The target is a thioredoxin-like fold domain-containing protein from Bacteria candidate phyla.

Target sequence: MILKIFISPNCPNCPPAKELGKKLEYEKADKINVEWYDITEVDGMAEGAFYSIQATPSFVLINESGQEIKSWRGETPTPDEIFEKAR

Starting minibinder sequence: QVKYELLKVFEEERNGDEVLVLVLKLEGRDEPVAVKFRDVPNGPNPAYYYKAGGKIVYVPILRIDDKVIAFKLDDKLVEVRRSDIEEILKRQ

This is the structural model for those sequences.
């Protein structure tokens, strides 16, 4: 699974998202791959436009087949929400 | 007609349709924009552009053919050459 995290520099709600993403990278690297996208940079703009990201923070959960399973847009999920029915 | 620099192309197939995102530096703007659309010739193709900072604005693609993709942004015509798209895709 891949968790795409979309952030920006002037984002008052992004600190909890950064903490969650770092925690997942540290504790769950065998279960989930975290990808970081700054929507003010070229690569992040492209990815954000593809997934229609309208706010930061946003999260998109991708399965092994490359399909979007879940998203949290303008909010930060809990770890349980990410792994619940993630298959 | 606005001069542009094509910075990045993102291409993915979804449900049998090819989806393109073009990241463009446009003359007269300080920040790049991203334009997302389905690459389906001769059909109505809703598209939108994405400013830095996260605002999405929906615009229609005016024309998609074998040579160009054309749309308007702020009443100015942008025509992106398919040859530029192909050139970027070869580098990626």
């Amino acid at each position: 699974m891949i968790l795409k995290i979309f952030i920006s520099p002037n984002c008052p709600n992004c600190p909890p998202a950064k903490e969650l993403g770092k925690k997942l990278e540290y504790e769950k690297a065998d279960k989930i791959n975290v990808e970081w996208y700054d929507i003010t940079e070229v690569d992040g703009m492209a990815e954000g436009a593809f997934y229609s990201i309208q706010a930061t923070p946003s999260f998109v959960l991708i399965n092994e087949s490359g399909q979007e399973i879940k998203s949290w847009r303008g909010e930060t999920p809990t770890p349980d929400e990410i792994f619940e029915k993630a298959r | 007609q606005v001069k542009y620099e094509l910075l990045k192309v993102f291409e993915e197939e979804r449900n049998g349709d090819e989806v393109l995102v073009l990241v463009l530096k446009l003359e007269g703007r300080d920040e790049p924009v991203a334009v997302k659309f389905r690459d389906v010739p001769n059909g109505p193709n809703p598209a939108y552009y994405y400013k830095a900072g996260g605002k999405i604005v929906y615009v229609p693609i005016l024309r998609i053919d074998d040579k160009v993709i054309a749309f308007k942004l702020d009443d100015k015509l942008v025509e992106v050459r398919r040859s530029d798209i192909e050139e970027i895709l070869k580098r990626q």

All structures and binding outcomes described here are computed predictions, not measurements.

## Mutant 1: Gly54 to Phe

With Gly54 to Phe introduced in strand 5 of the binder, predicted affinity holds about steady. Glycine only grazes target Ile39 and Gln54, whereas the phenyl ring packs against both and against Ala55 and Thr56. The added contact brings no evident benefit, and the starting design remains the parent sequence.

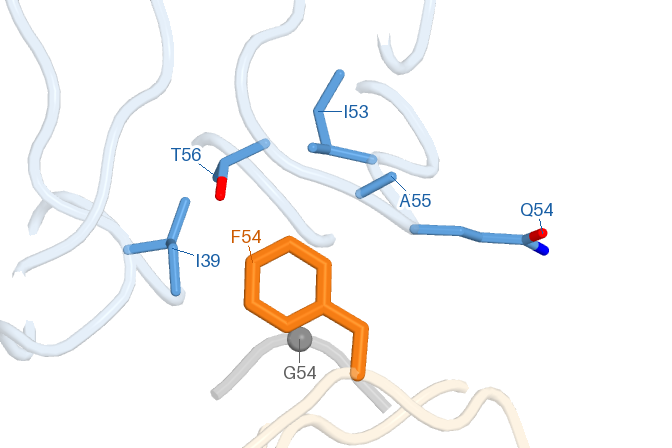
Binder Gly54 to Phe near target Ile39, Ile53, Gln54, Ala55 and Thr56, with the old residue gray, the new side chain orange and target residues blue. Each close-up shows one of several predicted models, with close polar atoms joined by dashes; the text counts only contacts that most of the models share.

## Mutant 2: Lys8 to Tyr

Lys8 to Tyr, applied to strand 1, yields a binder predicted to be looser. Lysine lies against target Val42, Asp43 and Ala46 and forms a salt bridge with Asp43. The mutant cannot be placed reliably on the target, possibly because neutral tyrosine cannot supply that charge pair. Lys8 is retained.

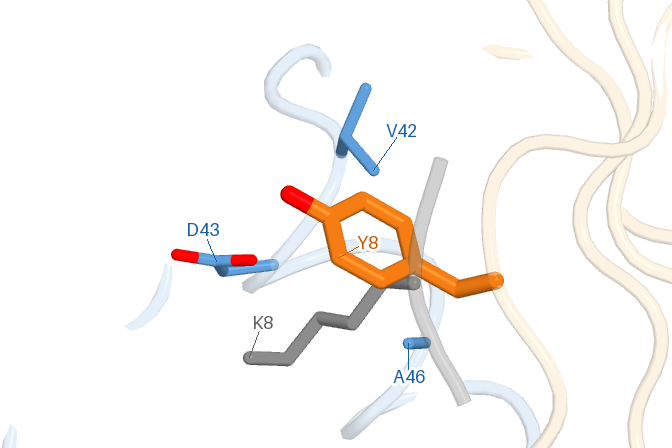
Binder Lys8 to Tyr beside target Val42, Asp43 and Ala46.

## Mutant 3: Leu7 to Phe

According to the model, Leu7 to Phe in binder strand 1 likely diminishes binding. Leucine rests on target Val42, but the mutant gives no dependable complex. Both side chains are hydrophobic, which suggests that size or shape matters here. The parent sequence is unchanged.

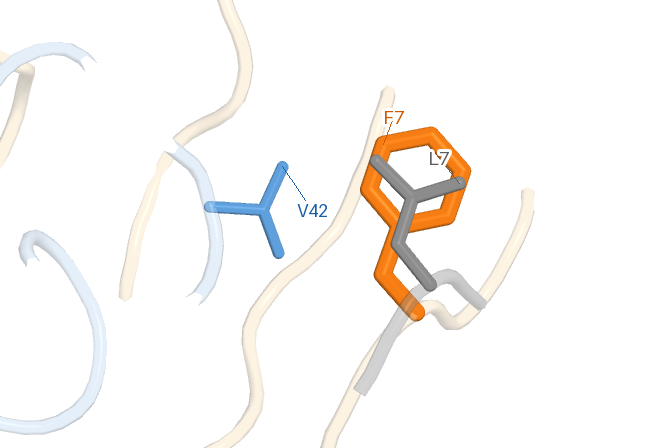
Binder Leu7 to Phe beside target Val42.

## Mutant 4: Tyr50 to Ile

The Tyr50 to Ile mutant's predicted grip on the target is looser than before. This tyrosine, in binder strand 4, only brushes target Ala49, yet replacing it leaves the binding mode uncertain. So marginal a contact does not explain the loss, and the mutation is dropped.

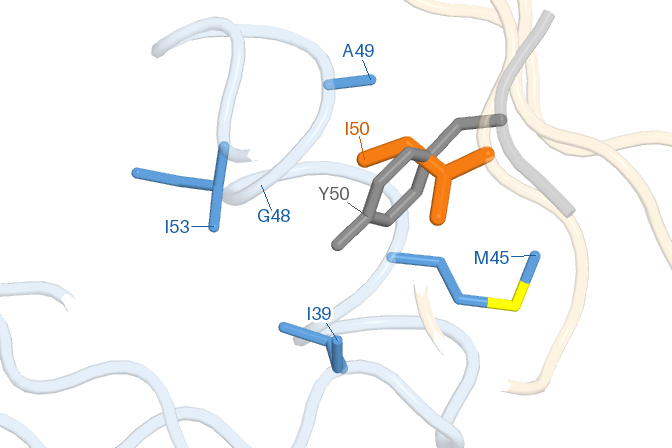
Binder Tyr50 to Ile with target Ile39, Met45, Gly48, Ala49 and Ile53.

## Mutant 5: Ala34 to Leu

For Ala34 to Leu in binder strand 3, the computed consequence for complex formation is a loss. Alanine sits against target Met45, while the leucine mutant has no well-defined placement. There may be room for little more than a methyl group, and Ala34 stays.

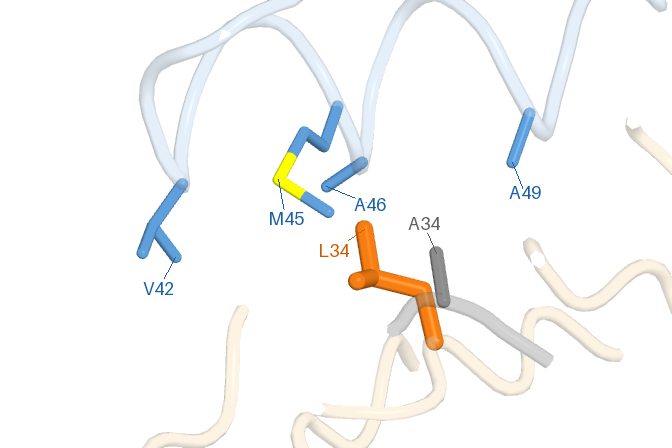
Binder Ala34 to Leu with target Val42, Met45, Ala46 and Ala49.

## Mutant 6: Lys36 to Arg

With Lys36 to Arg introduced in binder strand 3, predicted affinity falls. Lysine packs against target Phe50 and hydrogen bonds to its backbone and to Ser52. Arginine preserves the charge but gives no reliable complex, perhaps because its broad guanidinium group fits these partners less well than a compact amine. Lys36 is kept.

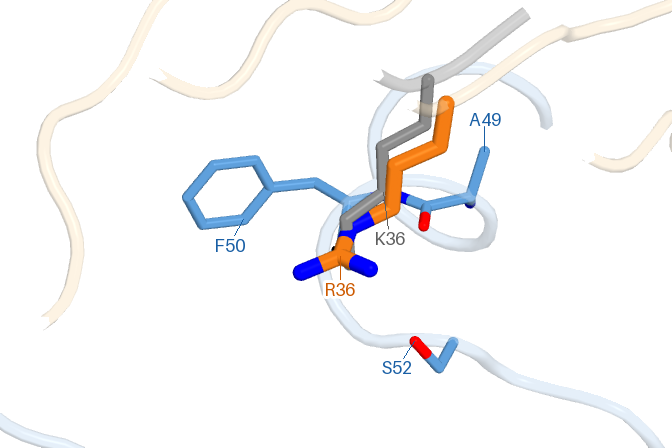
Binder Lys36 to Arg beside target Ala49, Phe50 and Ser52.

## Mutant 7: Glu12 to Arg

Glu12 to Arg, applied to strand 1, yields a binder predicted to be far tighter. Both residues pack against target Phe50, but arginine adds a salt bridge to target Glu47. Matching this acidic neighbor plausibly outweighs the cost of approaching the like-charged target Lys4.

Nearby, binder Phe10 gains contact with target Ala46. Binder Lys36 gains packing and a backbone hydrogen bond with target Ala49, a residue that binder Val21 ceases to pack against. This mutant becomes the parent sequence.

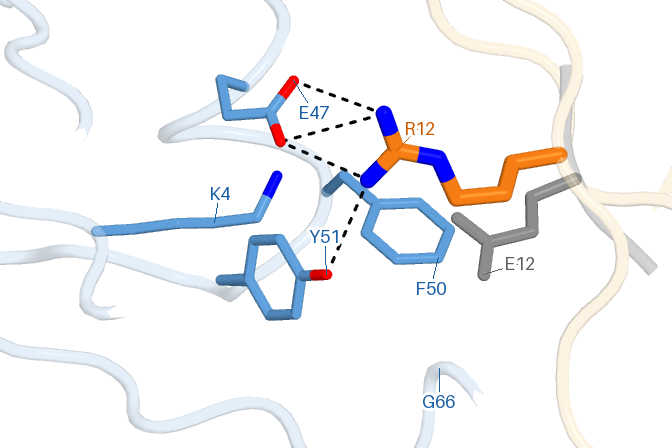
Binder Glu12 to Arg with target Lys4, Glu47, Phe50, Tyr51 and Gly66.

## Mutant 8: Leu7 to His

The model indicates that Leu7 to His in the binder likely diminishes binding greatly. Close packing on target Val42 dwindles to a glancing contact, although binder Arg14 gains a hydrogen bond to the backbone of target Phe50. As with phenylalanine, a flat ring may match the valine poorly, and histidine is also more polar. Leu7 is retained.

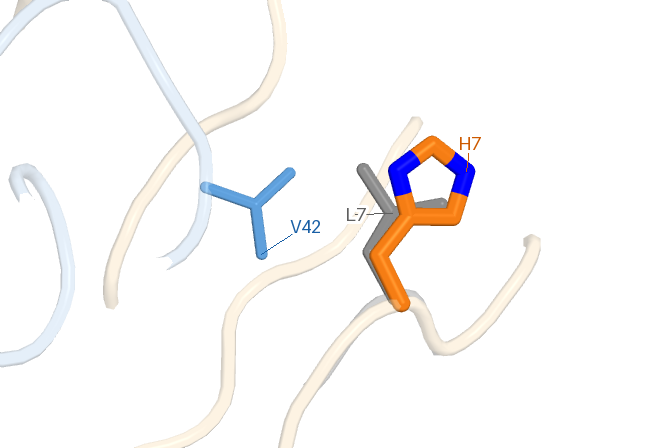
Binder Leu7 to His beside target Val42.

## Mutant 9: Lys36 to His

The Lys36 to His mutant's modeled hold on the target is looser than that of the parent sequence. Histidine keeps the packing on target Ala49 and Phe50 and the hydrogen bond to the Ala49 backbone, but loses the bonds to the Phe50 backbone and Ser52. Binder Arg14 takes up both partners and contacts target Tyr51, while binder Phe10 leaves target Glu47. Together with the arginine result, this suggests that lysine's reach and compact tip suit the site, and Lys36 stays.

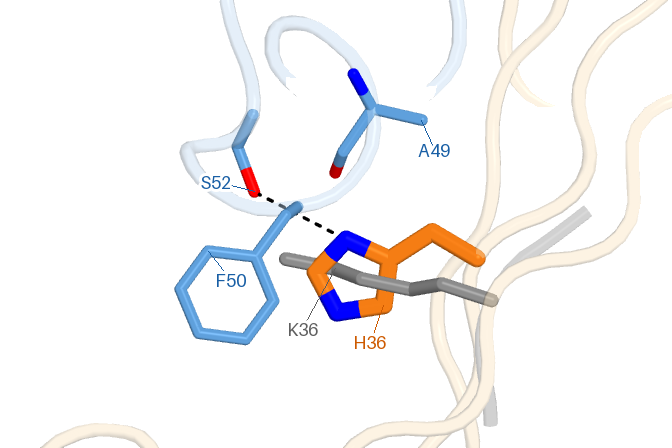
Binder Lys36 to His beside target Ala49, Phe50 and Ser52.

## Mutant 10: Arg14 to Val

Arg14 to Val in binder strand 1 makes essentially no difference to predicted complex formation. Valine still packs against target Phe50, so the charge appears dispensable. Binder Lys36 loses its contacts with target Ala49 and Ser52. In possible compensation, binder Val21 regains target Ala49 and binder Lys51 hydrogen bonds to the backbone of target Ile53. The mutation is not carried forward.

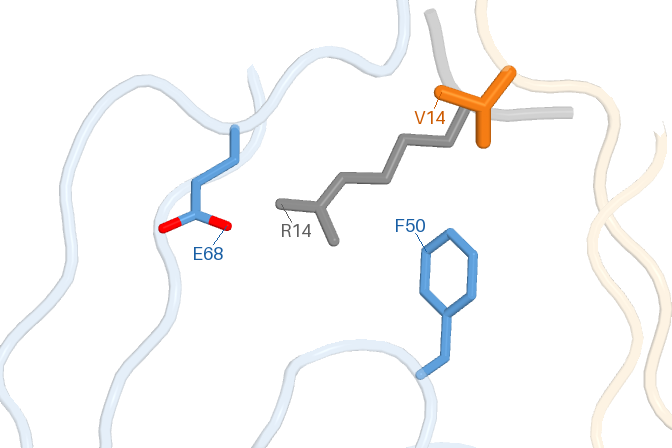
Binder Arg14 to Val with target Phe50 and Glu68.

## Mutant 11: Tyr49 to His

With Tyr49 to His introduced in binder strand 4, computed affinity stays about level. Both rings lie against target Ala49, and histidine exchanges packing on target Ile53 for a hydrogen bond to its backbone. Binder Arg14 also bonds to the target Phe50 backbone. The trade appears even, and the parent sequence stands.

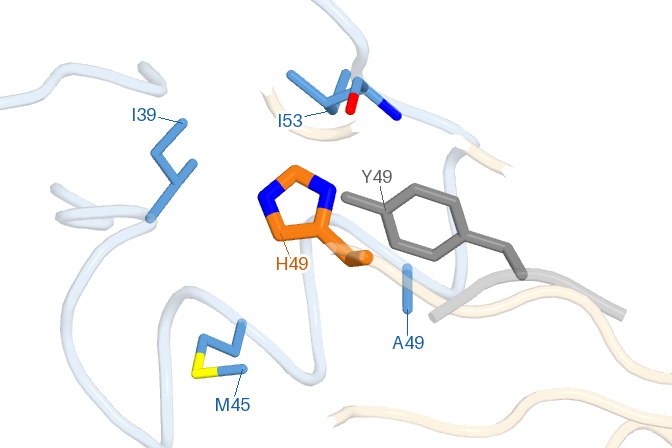
Binder Tyr49 to His with target Ile39, Met45, Ala49 and Ile53, the old binder superimposed on the new pose.

## Mutant 12: Pro32 to Val

Pro32 to Val, applied to a binder loop, yields a looser predicted complex. Valine maintains the contact with target Met45, but binder Leu7 no longer packs against target Val42. Proline's rigidity may help to position this part of the interface, and it is kept.

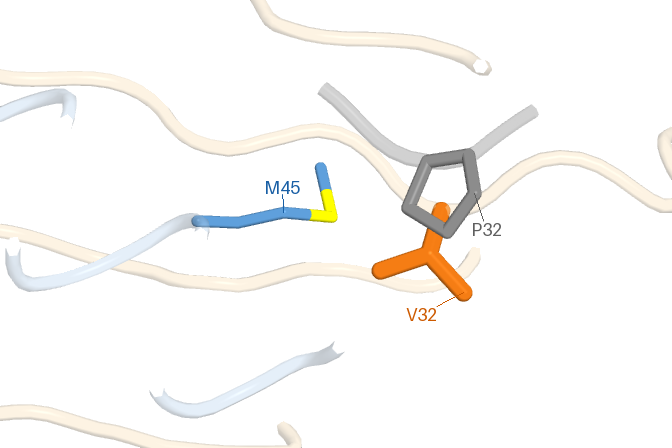
Binder Pro32 to Val beside target Met45.

## Mutant 13: Leu7 to Glu

By the model's estimate, Leu7 to Glu in the binder likely weakens binding. Glutamate packs against target Val42 as leucine does, so lost contact is not the explanation. A carboxylate is probably costly beside this nonpolar side chain, consistent with a preference for an aliphatic partner. Leu7 remains.

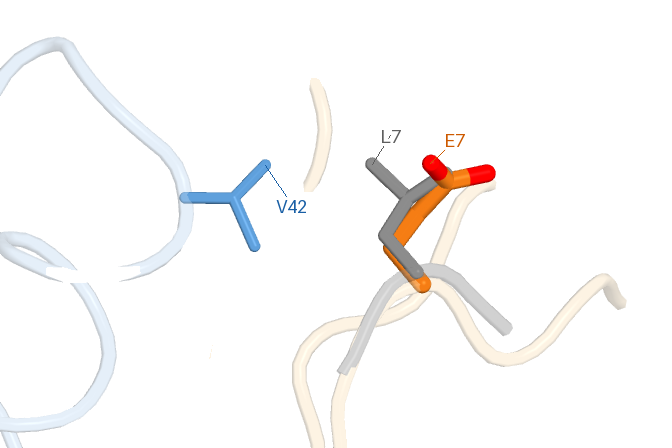
Binder Leu7 to Glu beside target Val42.

## Mutant 14: Val21 to Phe

The Val21 to Phe mutant's grip is predicted to be far looser than before. Valine, in binder strand 2, meets the target helix at Ala46 and Phe50, whereas the mutant has no trustworthy docked arrangement. A bulky ring here may hold the binder's sheet away from the helix. The mutation is discarded.

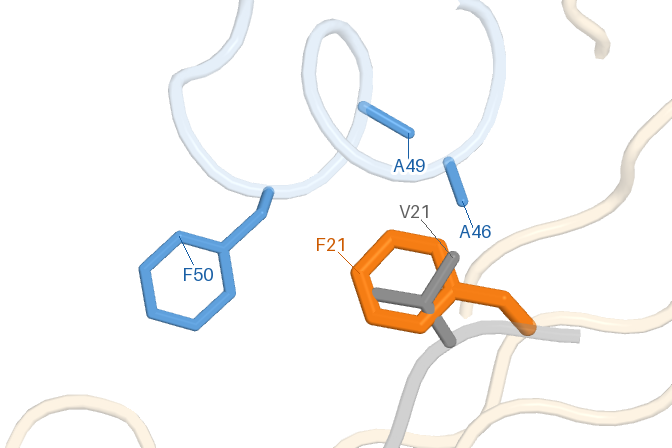
Binder Val21 to Phe with target Ala46, Ala49 and Phe50.

## Mutant 15: Ile56 to Arg

For Ile56 to Arg in binder strand 5, the expected effect on complex formation is a loss. Isoleucine covers target loop residues Ser52 and Gln54, while arginine keeps only Gln54, and binder Lys36 stops packing on target Phe50. New contacts from binder Arg14, Val21 and Tyr50 to target Phe50, Ala49 and Ser52, respectively, apparently do not compensate. Ile56 is retained.

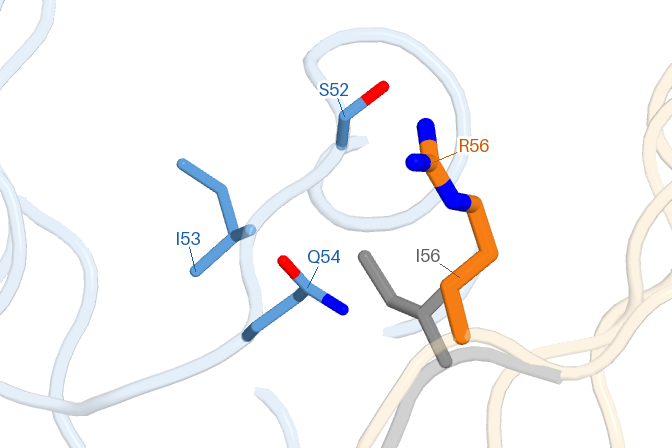
Binder Ile56 to Arg beside target Ser52, Ile53 and Gln54.

## Mutant 16: Ala34 to Ile

With Ala34 to Ile introduced in the binder, predicted affinity falls sharply. Contact with target Met45 persists, and binder Arg14 gains a hydrogen bond to the target Phe50 backbone. However, binder Lys8 and Lys36 lose their packing on target Ala46 and Ala49, respectively. As with leucine, added bulk probably prevents close approach, and Ala34 stays.

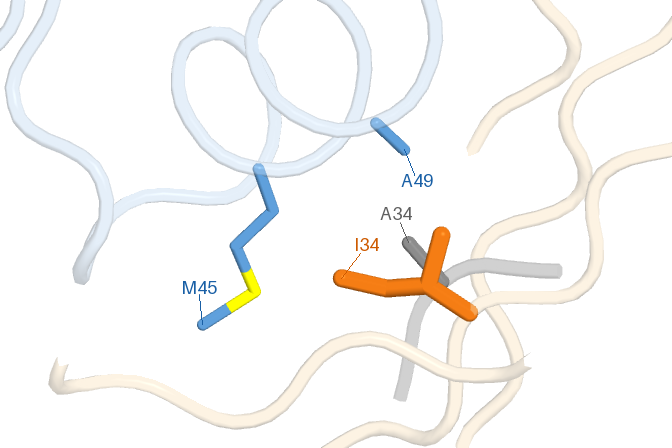
Binder Ala34 to Ile beside target Met45 and Ala49.

## Mutant 17: Ile56 to Asn

Ile56 to Asn yields a binder predicted to be looser. Asparagine only skims target Ser52, Ile53 and Gln54, and binder Lys36 again loses its packing on target Phe50. Binder Arg14 bonds to the Phe50 backbone but nears the like-charged target Arg73. The two polar replacements together suggest that this target loop prefers a branched hydrophobic partner. The parent sequence is unchanged.

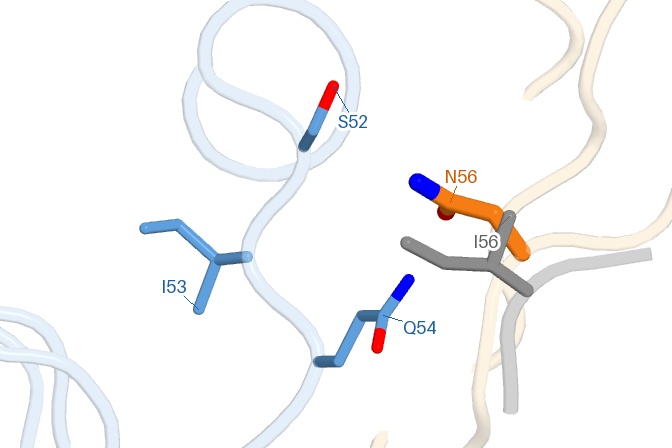
Binder Ile56 to Asn beside target Ser52, Ile53 and Gln54.

## Mutant 18: Phe10 to Ile

According to the model, Phe10 to Ile in binder strand 1 likely enhances binding. Isoleucine keeps the packing on target Ala46 and Phe50 and gives up that on Glu47. Binder Arg14 gains a hydrogen bond to the target Phe50 backbone and contact with Tyr51, while approaching target Arg73. These Arg14 contacts also occur in mutants predicted to be weaker, so they are unlikely to be the whole explanation. The smaller side chain may simply seat better against the helix. The mutation is carried forward.

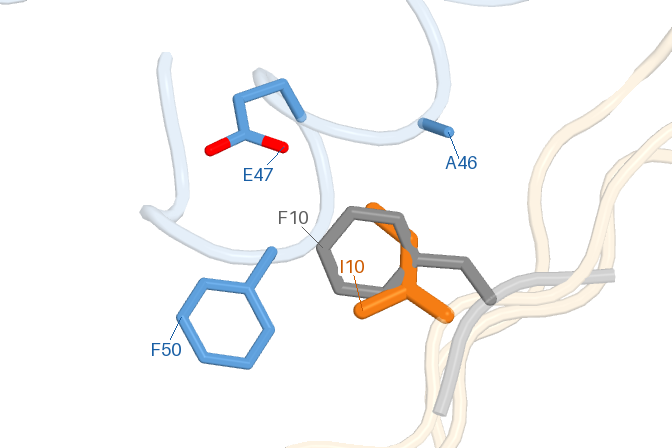
Binder Phe10 to Ile with target Ala46, Glu47 and Phe50.

## Final design and target preferences

The best design combines Glu12 to Arg with Phe10 to Ile and is predicted to bind far better than the starting sequence, through a confidently modeled interface.

Final sequence: QVKYELLKVIERERNGDEVLVLVLKLEGRDEPVAVKFRDVPNGPNPAYYYKAGGKIVYVPILRIDDKVIAFKLDDKLVEVRRSDIEEILKRQ

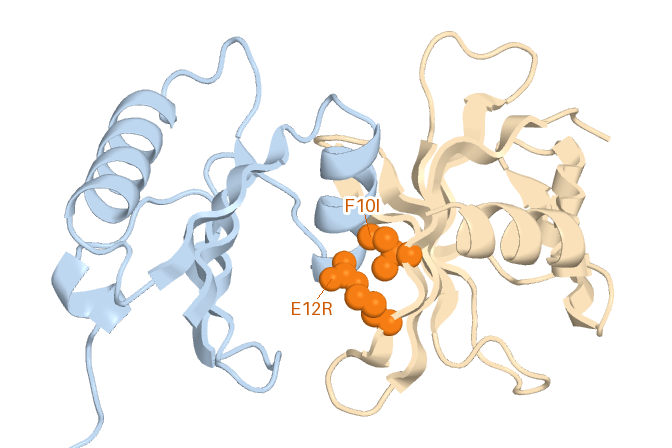
The whole final complex, with the target pale blue, the binder pale orange and the mutated binder side chains Ile10 and Arg12 as orange spheres.

The predictions favor a sheet that lays small and medium aliphatic side chains along the target helix from Val42 to Phe50. Binder Leu7 and Val23 cover target Val42, binder Pro32 and Ala34 meet target Met45, and binder Ile10, Val19 and Val21 gather around target Phe50. Binder Ile56 extends this packing to the target loop at Ser52 and Gln54.

Around this patch, the predictions favor long basic side chains. Binder Lys8 and Arg12 pair with target Asp43 and Glu47, respectively, and binder Lys36 hydrogen bonds to target Ser52 and the Ala49 backbone. Binder Arg14 forms a salt bridge with target Glu68 in the final model, although valine serves about as well in the earlier parent sequence.

The binder changes predicted to be most harmful are added bulk at positions 21 and 34 and histidine at position 7. Also disfavored are phenylalanine or glutamate at 7, glutamate at 12, polar residues at 56, and the tested replacements of Lys8, Pro32, Lys36 and Tyr50. Overall, the models reward close fit and complementary charge more than added contact alone.